Interviewer: One lysine stands out in this largely hydrophobic site, since it forms the only salt bridge with the starting minibinder. It belongs to our target, a YwqK family antitoxin from Morganella morganii.

The target sequence is: MSSGPEISLKNFQSMEGTELQVPPVPAGTKDGEYLRHYNDGTIRFKSRVKNGCYDRYIYAYYGGGRPQMTMPLKNCKVNGVVKNYLQNGNLKSEITVRDGRLYGPFKYYHDSASNGVYIQGTMENGAFTGTVKQFDTAGKLVSEGKVTNGRMQILK

The binder starts as: MDIKEYKKYFKKKKKIILKAKKESTLKGKFKILIYIQLLEIMKLFLDDDDFKKVNKEIKKFKKELK

Predicted complex (target, then binder):
Amino acid sequence: MSSGPEISLKNFQSMEGTELQVPPVPAGTKDGEYLRHYNDGTIRFKSRVKNGCYDRYIYAYYGGGRPQMTMPLKNCKVNGVVKNYLQNGNLKSEITVRDGRLYGPFKYYHDSASNGVYIQGTMENGAFTGTVKQFDTAGKLVSEGKVTNGRMQILK
Amino acid sequence: MDIKEYKKYFKKKKKIILKAKKESTLKGKFKILIYIQLLEIMKLFLDDDDFKKVNKEIKKFKKELK
């Protein structure tokens, strides 16, 4: 089975699918500035390398030079606010990460021209905390869940 | 972890995330968004052929966010 047996629910419950891992750099990559380019010479990927890891940041760009993703790093792990962008420059998402795990506020935006909030909430140690809200493209609240004792209760 | 191991790790996370989708529509949509975030990160490290496959996967799961 290429996908293997079903994965344990224990691992899922503790993590909520919340780790954001980055592979190490290829072996032999020297420390310092690290760039990759599109065929036209514009920057595709910008980071730093230190001891086999991407260090401090990863910046990714669309062709044409607009930002695609900014990802802060600390100790070889995602740490800070990961931002993803649409090609038109609008934010697609803002996700707070600590030591490679979701921790703190998150917002996802609609891919539509309105670019309003689609889903927002807060995570702590890989689990929802407080209220999670979903909005339609007109900004109307269409779903809301509240986490109590580790369980999400749908309020709307 | 090299790219092959990264892909293997990703497949395990996919299964965990998709099984939890059944608990609630809101929780399921969030899990899909996390999965899409993992795909967006994975794209940064792939060659063109694998990049196209990941983009197709992203489009597939975006349809389930409706």
């Amino acid at each position: 089975m290429s996908s293997g047996p079903e994965i344990s629910l224990k691992n899922f419950q503790s993590m909520e699918g919340t780790e954001l891992q980055v592979p190490p750099v290829p072996a032999g990559t020297k420390d310092g500035e690290y760039l990759r380019h599109y065929n036209d010479g514009t920057i595709r990927f910008k980071s730093r390398v230190k001891n086999g890891c991407y260090d401090r940041y990863i910046y990714a760009y669309y062709g044409g030079g607009r930002p695609q993703m900014t990802m802060p790093l600390k100790n070889c792990k995602v740490n800070g606010v990961v931002k993803n962008y649409l090609q038109n420059g609008n934010l697609k998402s803002e996700i707070t990460v600590r030591d490679g795990r979701l921790y703190g506020p998150f917002k996802y935006y609609h891919d539509s021209a309105s670019n309003g909030v689609y889903i927002q909430g807060t995570m702590e140690n890989g689990a929802f905390t407080g209220t999670v809200k979903q909005f339609d493209t007109a900004g109307k609240l269409v779903s809301e869940g509240k986490v109590t004792n580790g369980r999400m209760q749908i309020l709307k | 972890m090299d790219i092959k191991e990264y892909k293997k790790y990703f497949k395990k996370k996919k299964k965990i995330i998709l099984k939890a989708k059944k608990e609630s529509t809101l929780k399921g949509k969030f899990k899909i968004l996390i999965y899409i975030q993992l795909l967006e990160i994975m794209k940064l490290f792939l060659d063109d052929d694998d990049f196209k496959k990941v983009n197709k996967e992203i489009k597939k799961f975006k349809k389930e966010l409706k």

How does it sit?

Designer: Its second helix lies across the target's strands and loops, with binder E40 meeting that lysine, K92. All structures and binding effects here are computed, not measured, and may be mistaken.

Interviewer: What does the binder mutation L26I do?

Designer: Predicted binding is about unchanged. In the second helix, leucine rests on target I119, V132, E144 and M152. Isoleucine keeps V132 and M152, trading the others for Q134 and S143. Either compact hydrophobe seems acceptable, and the starting design remains the baseline.

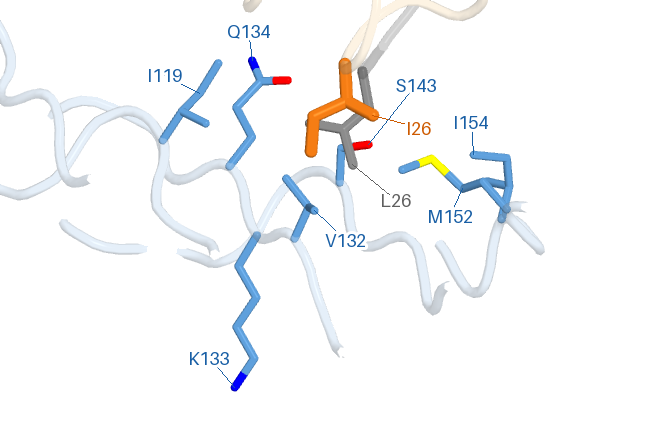
L26I near target V132, Q134 and M152, with the old side chain gray, the new one orange and target residues blue. Dashes in these pictures mark polar contacts in a single prediction; the text follows the consensus of the predictions, so the two can differ.

Interviewer: And K11S, in the first helix?

Designer: The modelled interface is no better or worse. Neither residue holds a steady contact, and a new hydrogen bond from binder K13 to target T18 brings no clear benefit.

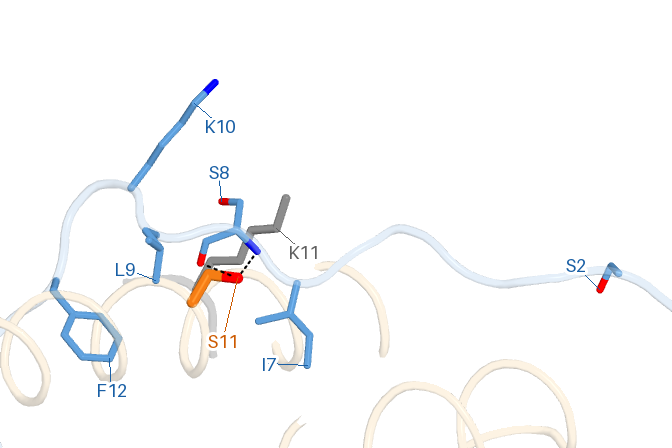
K11S with target I7, L9 and F12.

Interviewer: What about K12L next door?

Designer: Predicted binding holds level. Lysine has no lasting partner, and leucine only grazes target Q13, probably burying too little surface to matter.

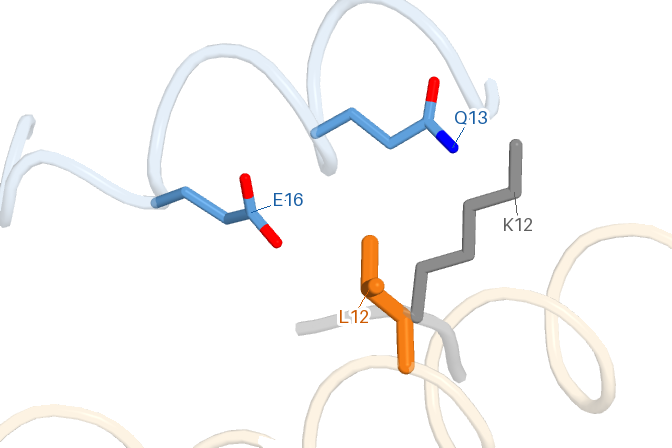
K12L near target Q13 and E16, with the old binder overlaid on the new pose.

Interviewer: How does L46A fare, in the loop after the second helix?

Designer: It leaves predicted binding much the same. A faint touch on target R44 disappears. The binder shifts, bringing its N-terminal end against target Q21 and P24, without net gain.

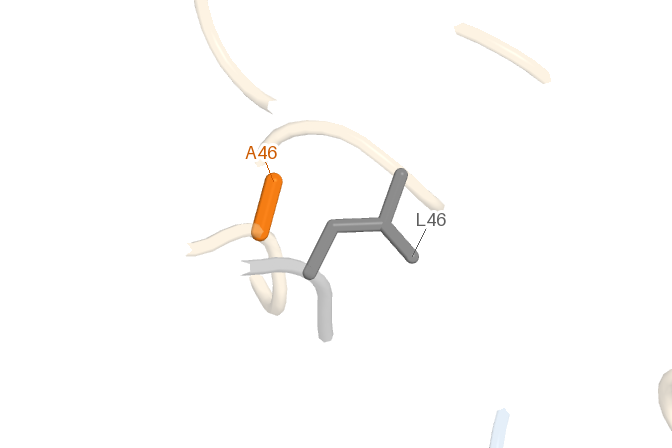
L46A, with no target residue near enough to draw.

Interviewer: And D48Y, in the third helix?

Designer: Predicted binding is essentially unchanged. Aspartate only brushes target R44, and tyrosine finds no steady partner for its ring.

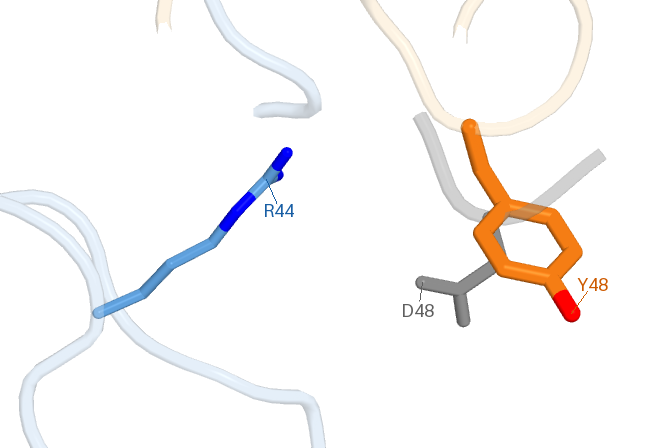
D48Y with target R44.

Interviewer: Back in the second helix, what does L33I do?

Designer: It is predicted neither to stabilize nor to destabilize the complex. Both isomers lie against target Y108, Y118 and I119, so this patch appears to tolerate either branching pattern.

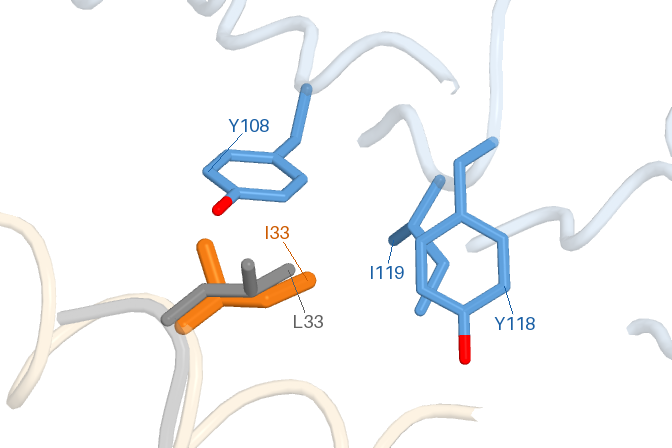
L33I with target Y108, Y118 and I119.

Interviewer: What happens when K15E reverses a charge?

Designer: Predicted binding stays about where it is. This first-helix position makes no steady target contact with either charge, and small rearrangements elsewhere yield no advantage.

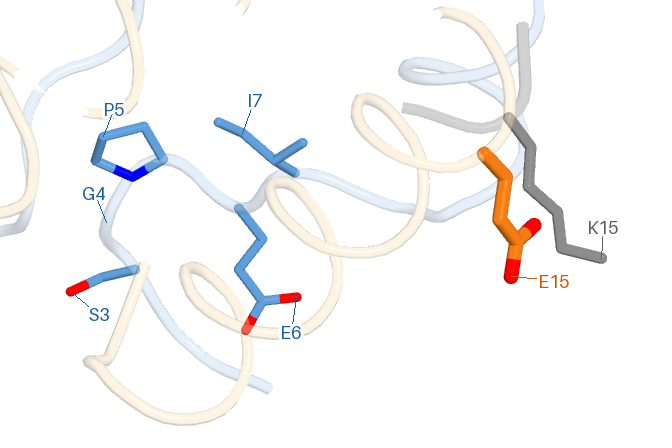
K15E with target P5, E6 and I7.

Interviewer: And L44H, at the end of the second helix?

Designer: The modelled interface is about as good as before. The pose shifts, but histidine keeps leucine's packing on target F45, A60 and M69 and adds Q68. The hydrogen bond to target R36 also survives, as it uses the binder's backbone.

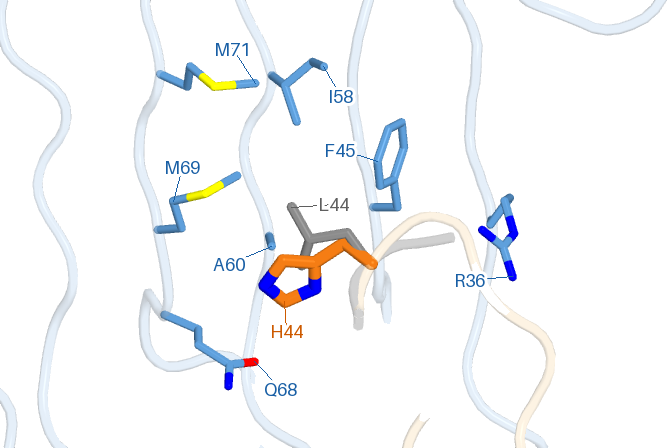
L44H with target R36, F45, A60, Q68 and M69.

Interviewer: How about F30N, in the same helix?

Designer: Predicted binding is reduced. Phenylalanine nestles against target F106, M123 and F128, whereas with asparagine the binder has no reliable placement. A small polar amide probably cannot replace the ring in such oily surroundings. The baseline keeps F30.

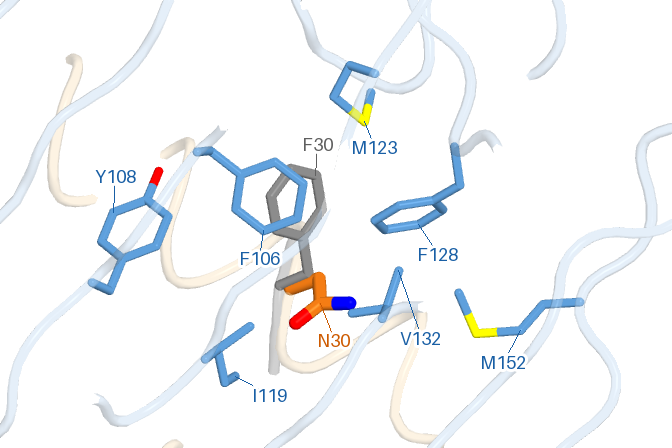
F30N overlaid on the earlier design's pose, with target F106, M123 and F128.

Interviewer: What does L46N give?

Designer: No real change in predicted binding. Asparagine skims target R44 just as leucine does. Together with the alanine candidate, this suggests the loop side chain matters little.

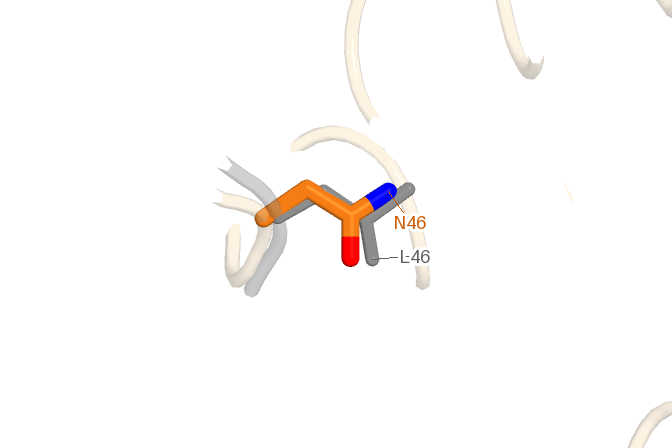
L46N, with no target residue within drawing range.

Interviewer: And E40Q?

Designer: Predicted binding is roughly unchanged. Neutral glutamine gives up the salt bridge to target K92, only grazing it along with M69 and N84. The charge pair seems dispensable, perhaps because water competes for both partners.

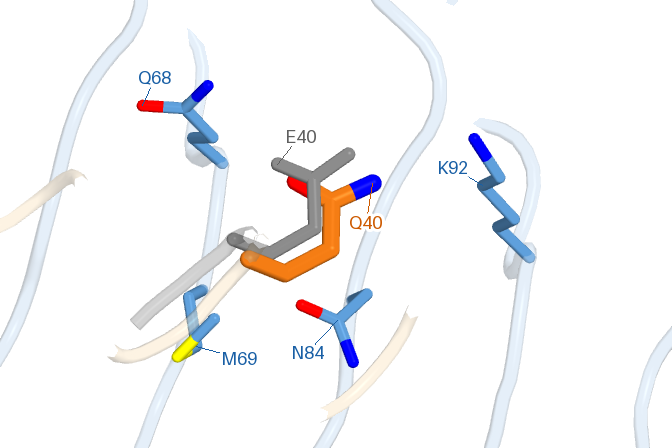
E40Q with target M69, N84 and K92.

Interviewer: What about I16V?

Designer: The modelled interface holds steady. Removing one carbon from this first-helix residue costs it no contact, since neither version engages the target consistently.

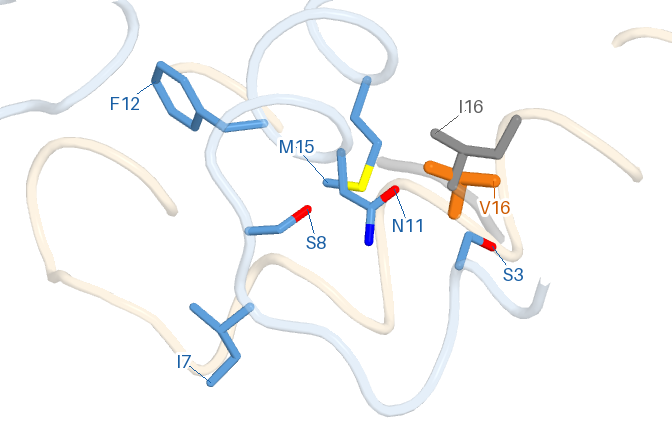
I16V with target I7, F12 and M15.

Interviewer: How does L26Y compare?

Designer: The modelled interface deteriorates. Tyrosine loses target I119, reaches toward G145 and I154, and hydrogen bonds to the backbone of S143 and E144. The extra contacts do not explain the decline. Since isoleucine also loses I119 and is tolerated, the ring's bulk or polar tip may be responsible. L26 stays.

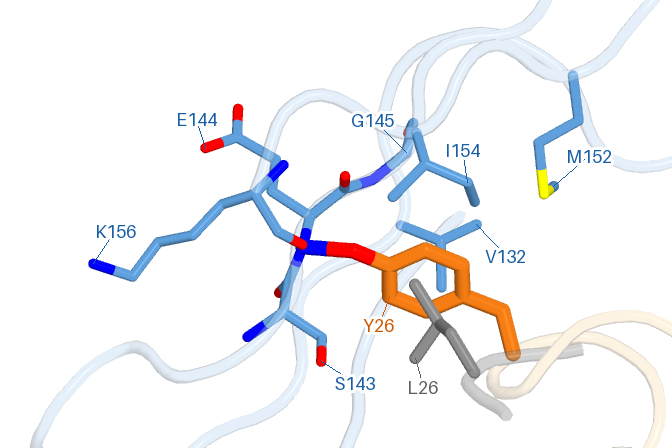
L26Y with target V132, S143, E144, G145 and I154.

Interviewer: And K19R?

Designer: Predicted binding is effectively unchanged. One positive side chain replaces another in the first helix, and neither settles against the target.

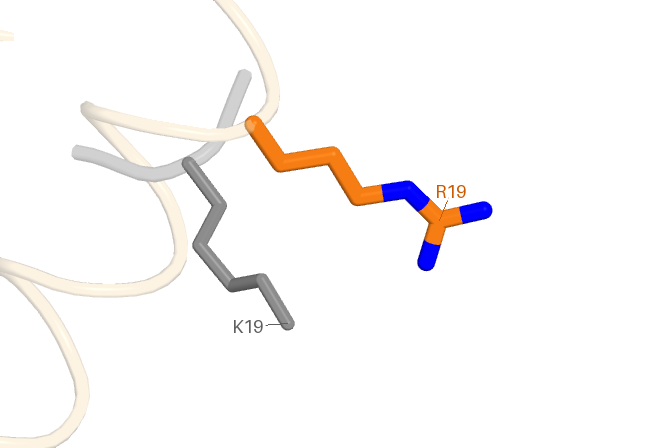
K19R with the old binder overlaid on the new pose and no target residue close enough to show.

Interviewer: What does K27I do, early in the second helix?

Designer: It is predicted to stabilize the complex. Lysine hardly reaches target F128 and M152, while isoleucine packs against both and against L9. An uncharged hydrocarbon plausibly suits these nonpolar neighbors better. Binder Y9 and K13 also gain hydrogen bonds to the backbone of target E19 and E16, respectively, which may contribute. This candidate becomes the baseline.

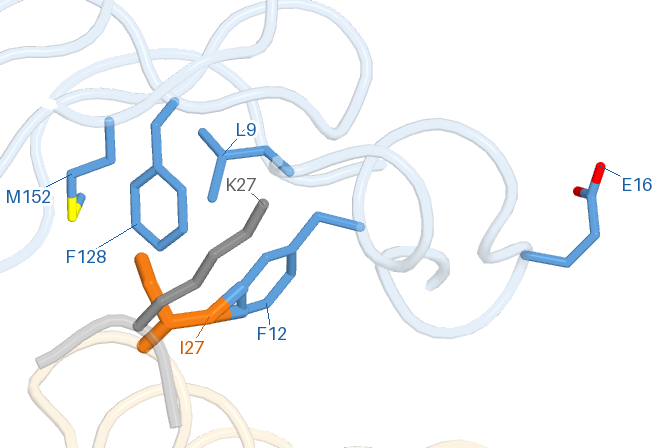
K27I with target L9, F128 and M152.

Interviewer: On that baseline, what about F30M?

Designer: Predicted binding is about unchanged. Phenylalanine now contacts target F12, L102, F106, Y108, M123 and F128. Methionine keeps F12 and F128 and turns toward I119, V132 and M152. Set beside the asparagine result, this suggests a need for hydrophobic bulk, aromatic or not. F30 stays.

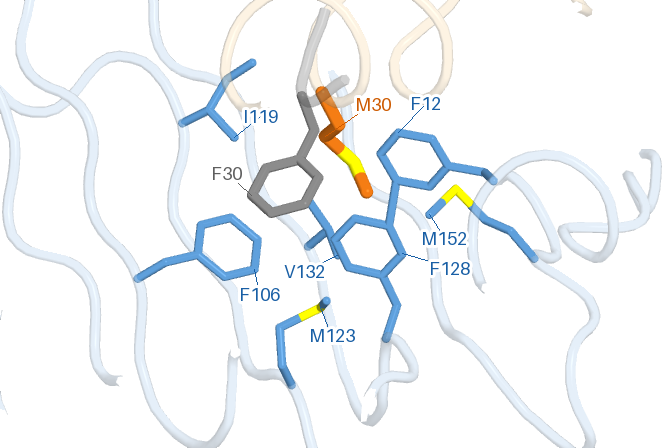
F30M with target F12, I119, F128, V132 and M152.

Interviewer: And K29L?

Designer: Predicted binding is improved. In this baseline, the lysine makes only glancing contact with target Y118 and Q134. Leucine settles onto Y118 and I119, probably extending the second helix's hydrophobic face. The pose also shifts, with binder L26 gaining target Q134 and M152, so the benefit may not be purely local. K29L joins K27I in the baseline.

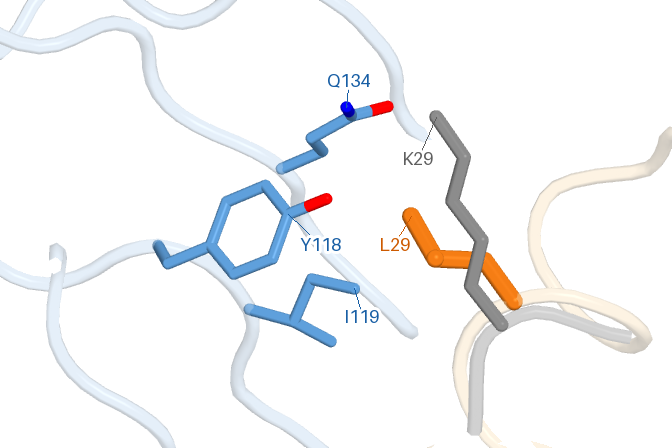
K29L with target Y118, I119 and Q134.

Interviewer: What happens with I34Y, further along that helix?

Designer: The modelled interface improves. Isoleucine touches target M15, L102 and Y108. Tyrosine keeps L102, picks up I95 and hydrogen bonds to the backbone of E19. Its ring can cover nonpolar surface while its hydroxyl reaches a polar partner, which likely explains the fit. The mutation is carried forward.

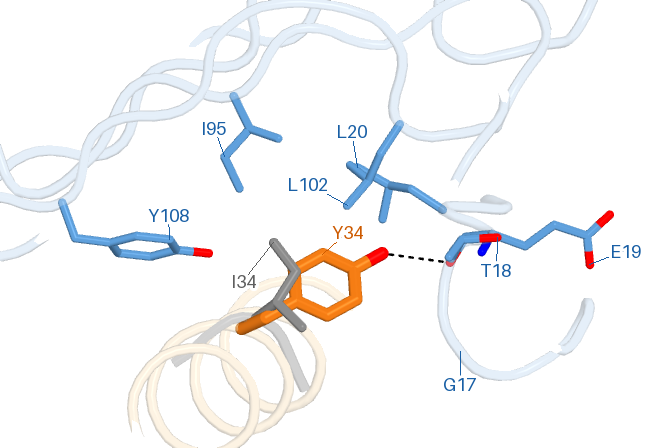
I34Y with target E19, I95 and L102.

Interviewer: Which design comes out best overall?

Designer: The one combining K27I, K29L and I34Y. Its predicted binding is greatly improved over the start, and its interface is modelled with confidence.

Its sequence is: MDIKEYKKYFKKKKKIILKAKKESTLIGLFKILYYIQLLEIMKLFLDDDDFKKVNKEIKKFKKELK

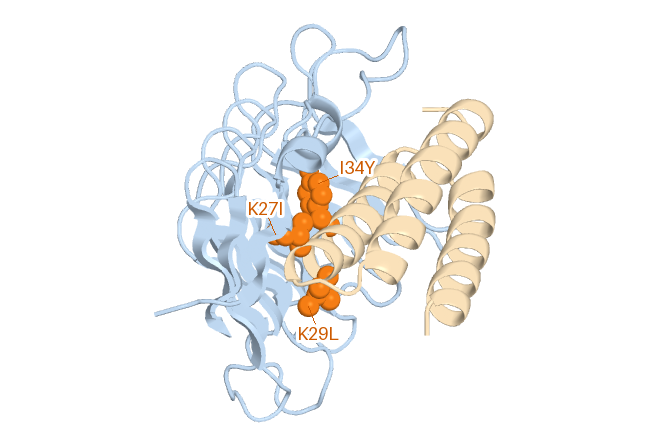
The final complex, with the target pale blue, the binder pale orange and the mutated side chains as orange spheres.

Interviewer: So what does this target want from a binder?

Designer: The predictions favor a broad hydrophobic face on the second helix. Binder position 30 wants a large nonpolar side chain against target F12 and F128. Leucine or isoleucine suits 26 and 33, and aliphatic residues outperform lysine at 27, by target L9, F128 and M152, and at 29, by Y118 and I119. At 34, tyrosine combines packing with a hydrogen bond to the target backbone.

Further along, binder Q37 hydrogen bonds to target N84, S93 and Y108, while binder I41, L44 and F45 cover the patch around target M69 and F45. Of those binder positions, only 44 is varied, and it accepts histidine.

The predictions argue against a small polar residue at 30 or tyrosine at 26. They show little to gain from the mutations tried in the first helix or at 46 and 48, and little dependence on the salt bridge to target K92.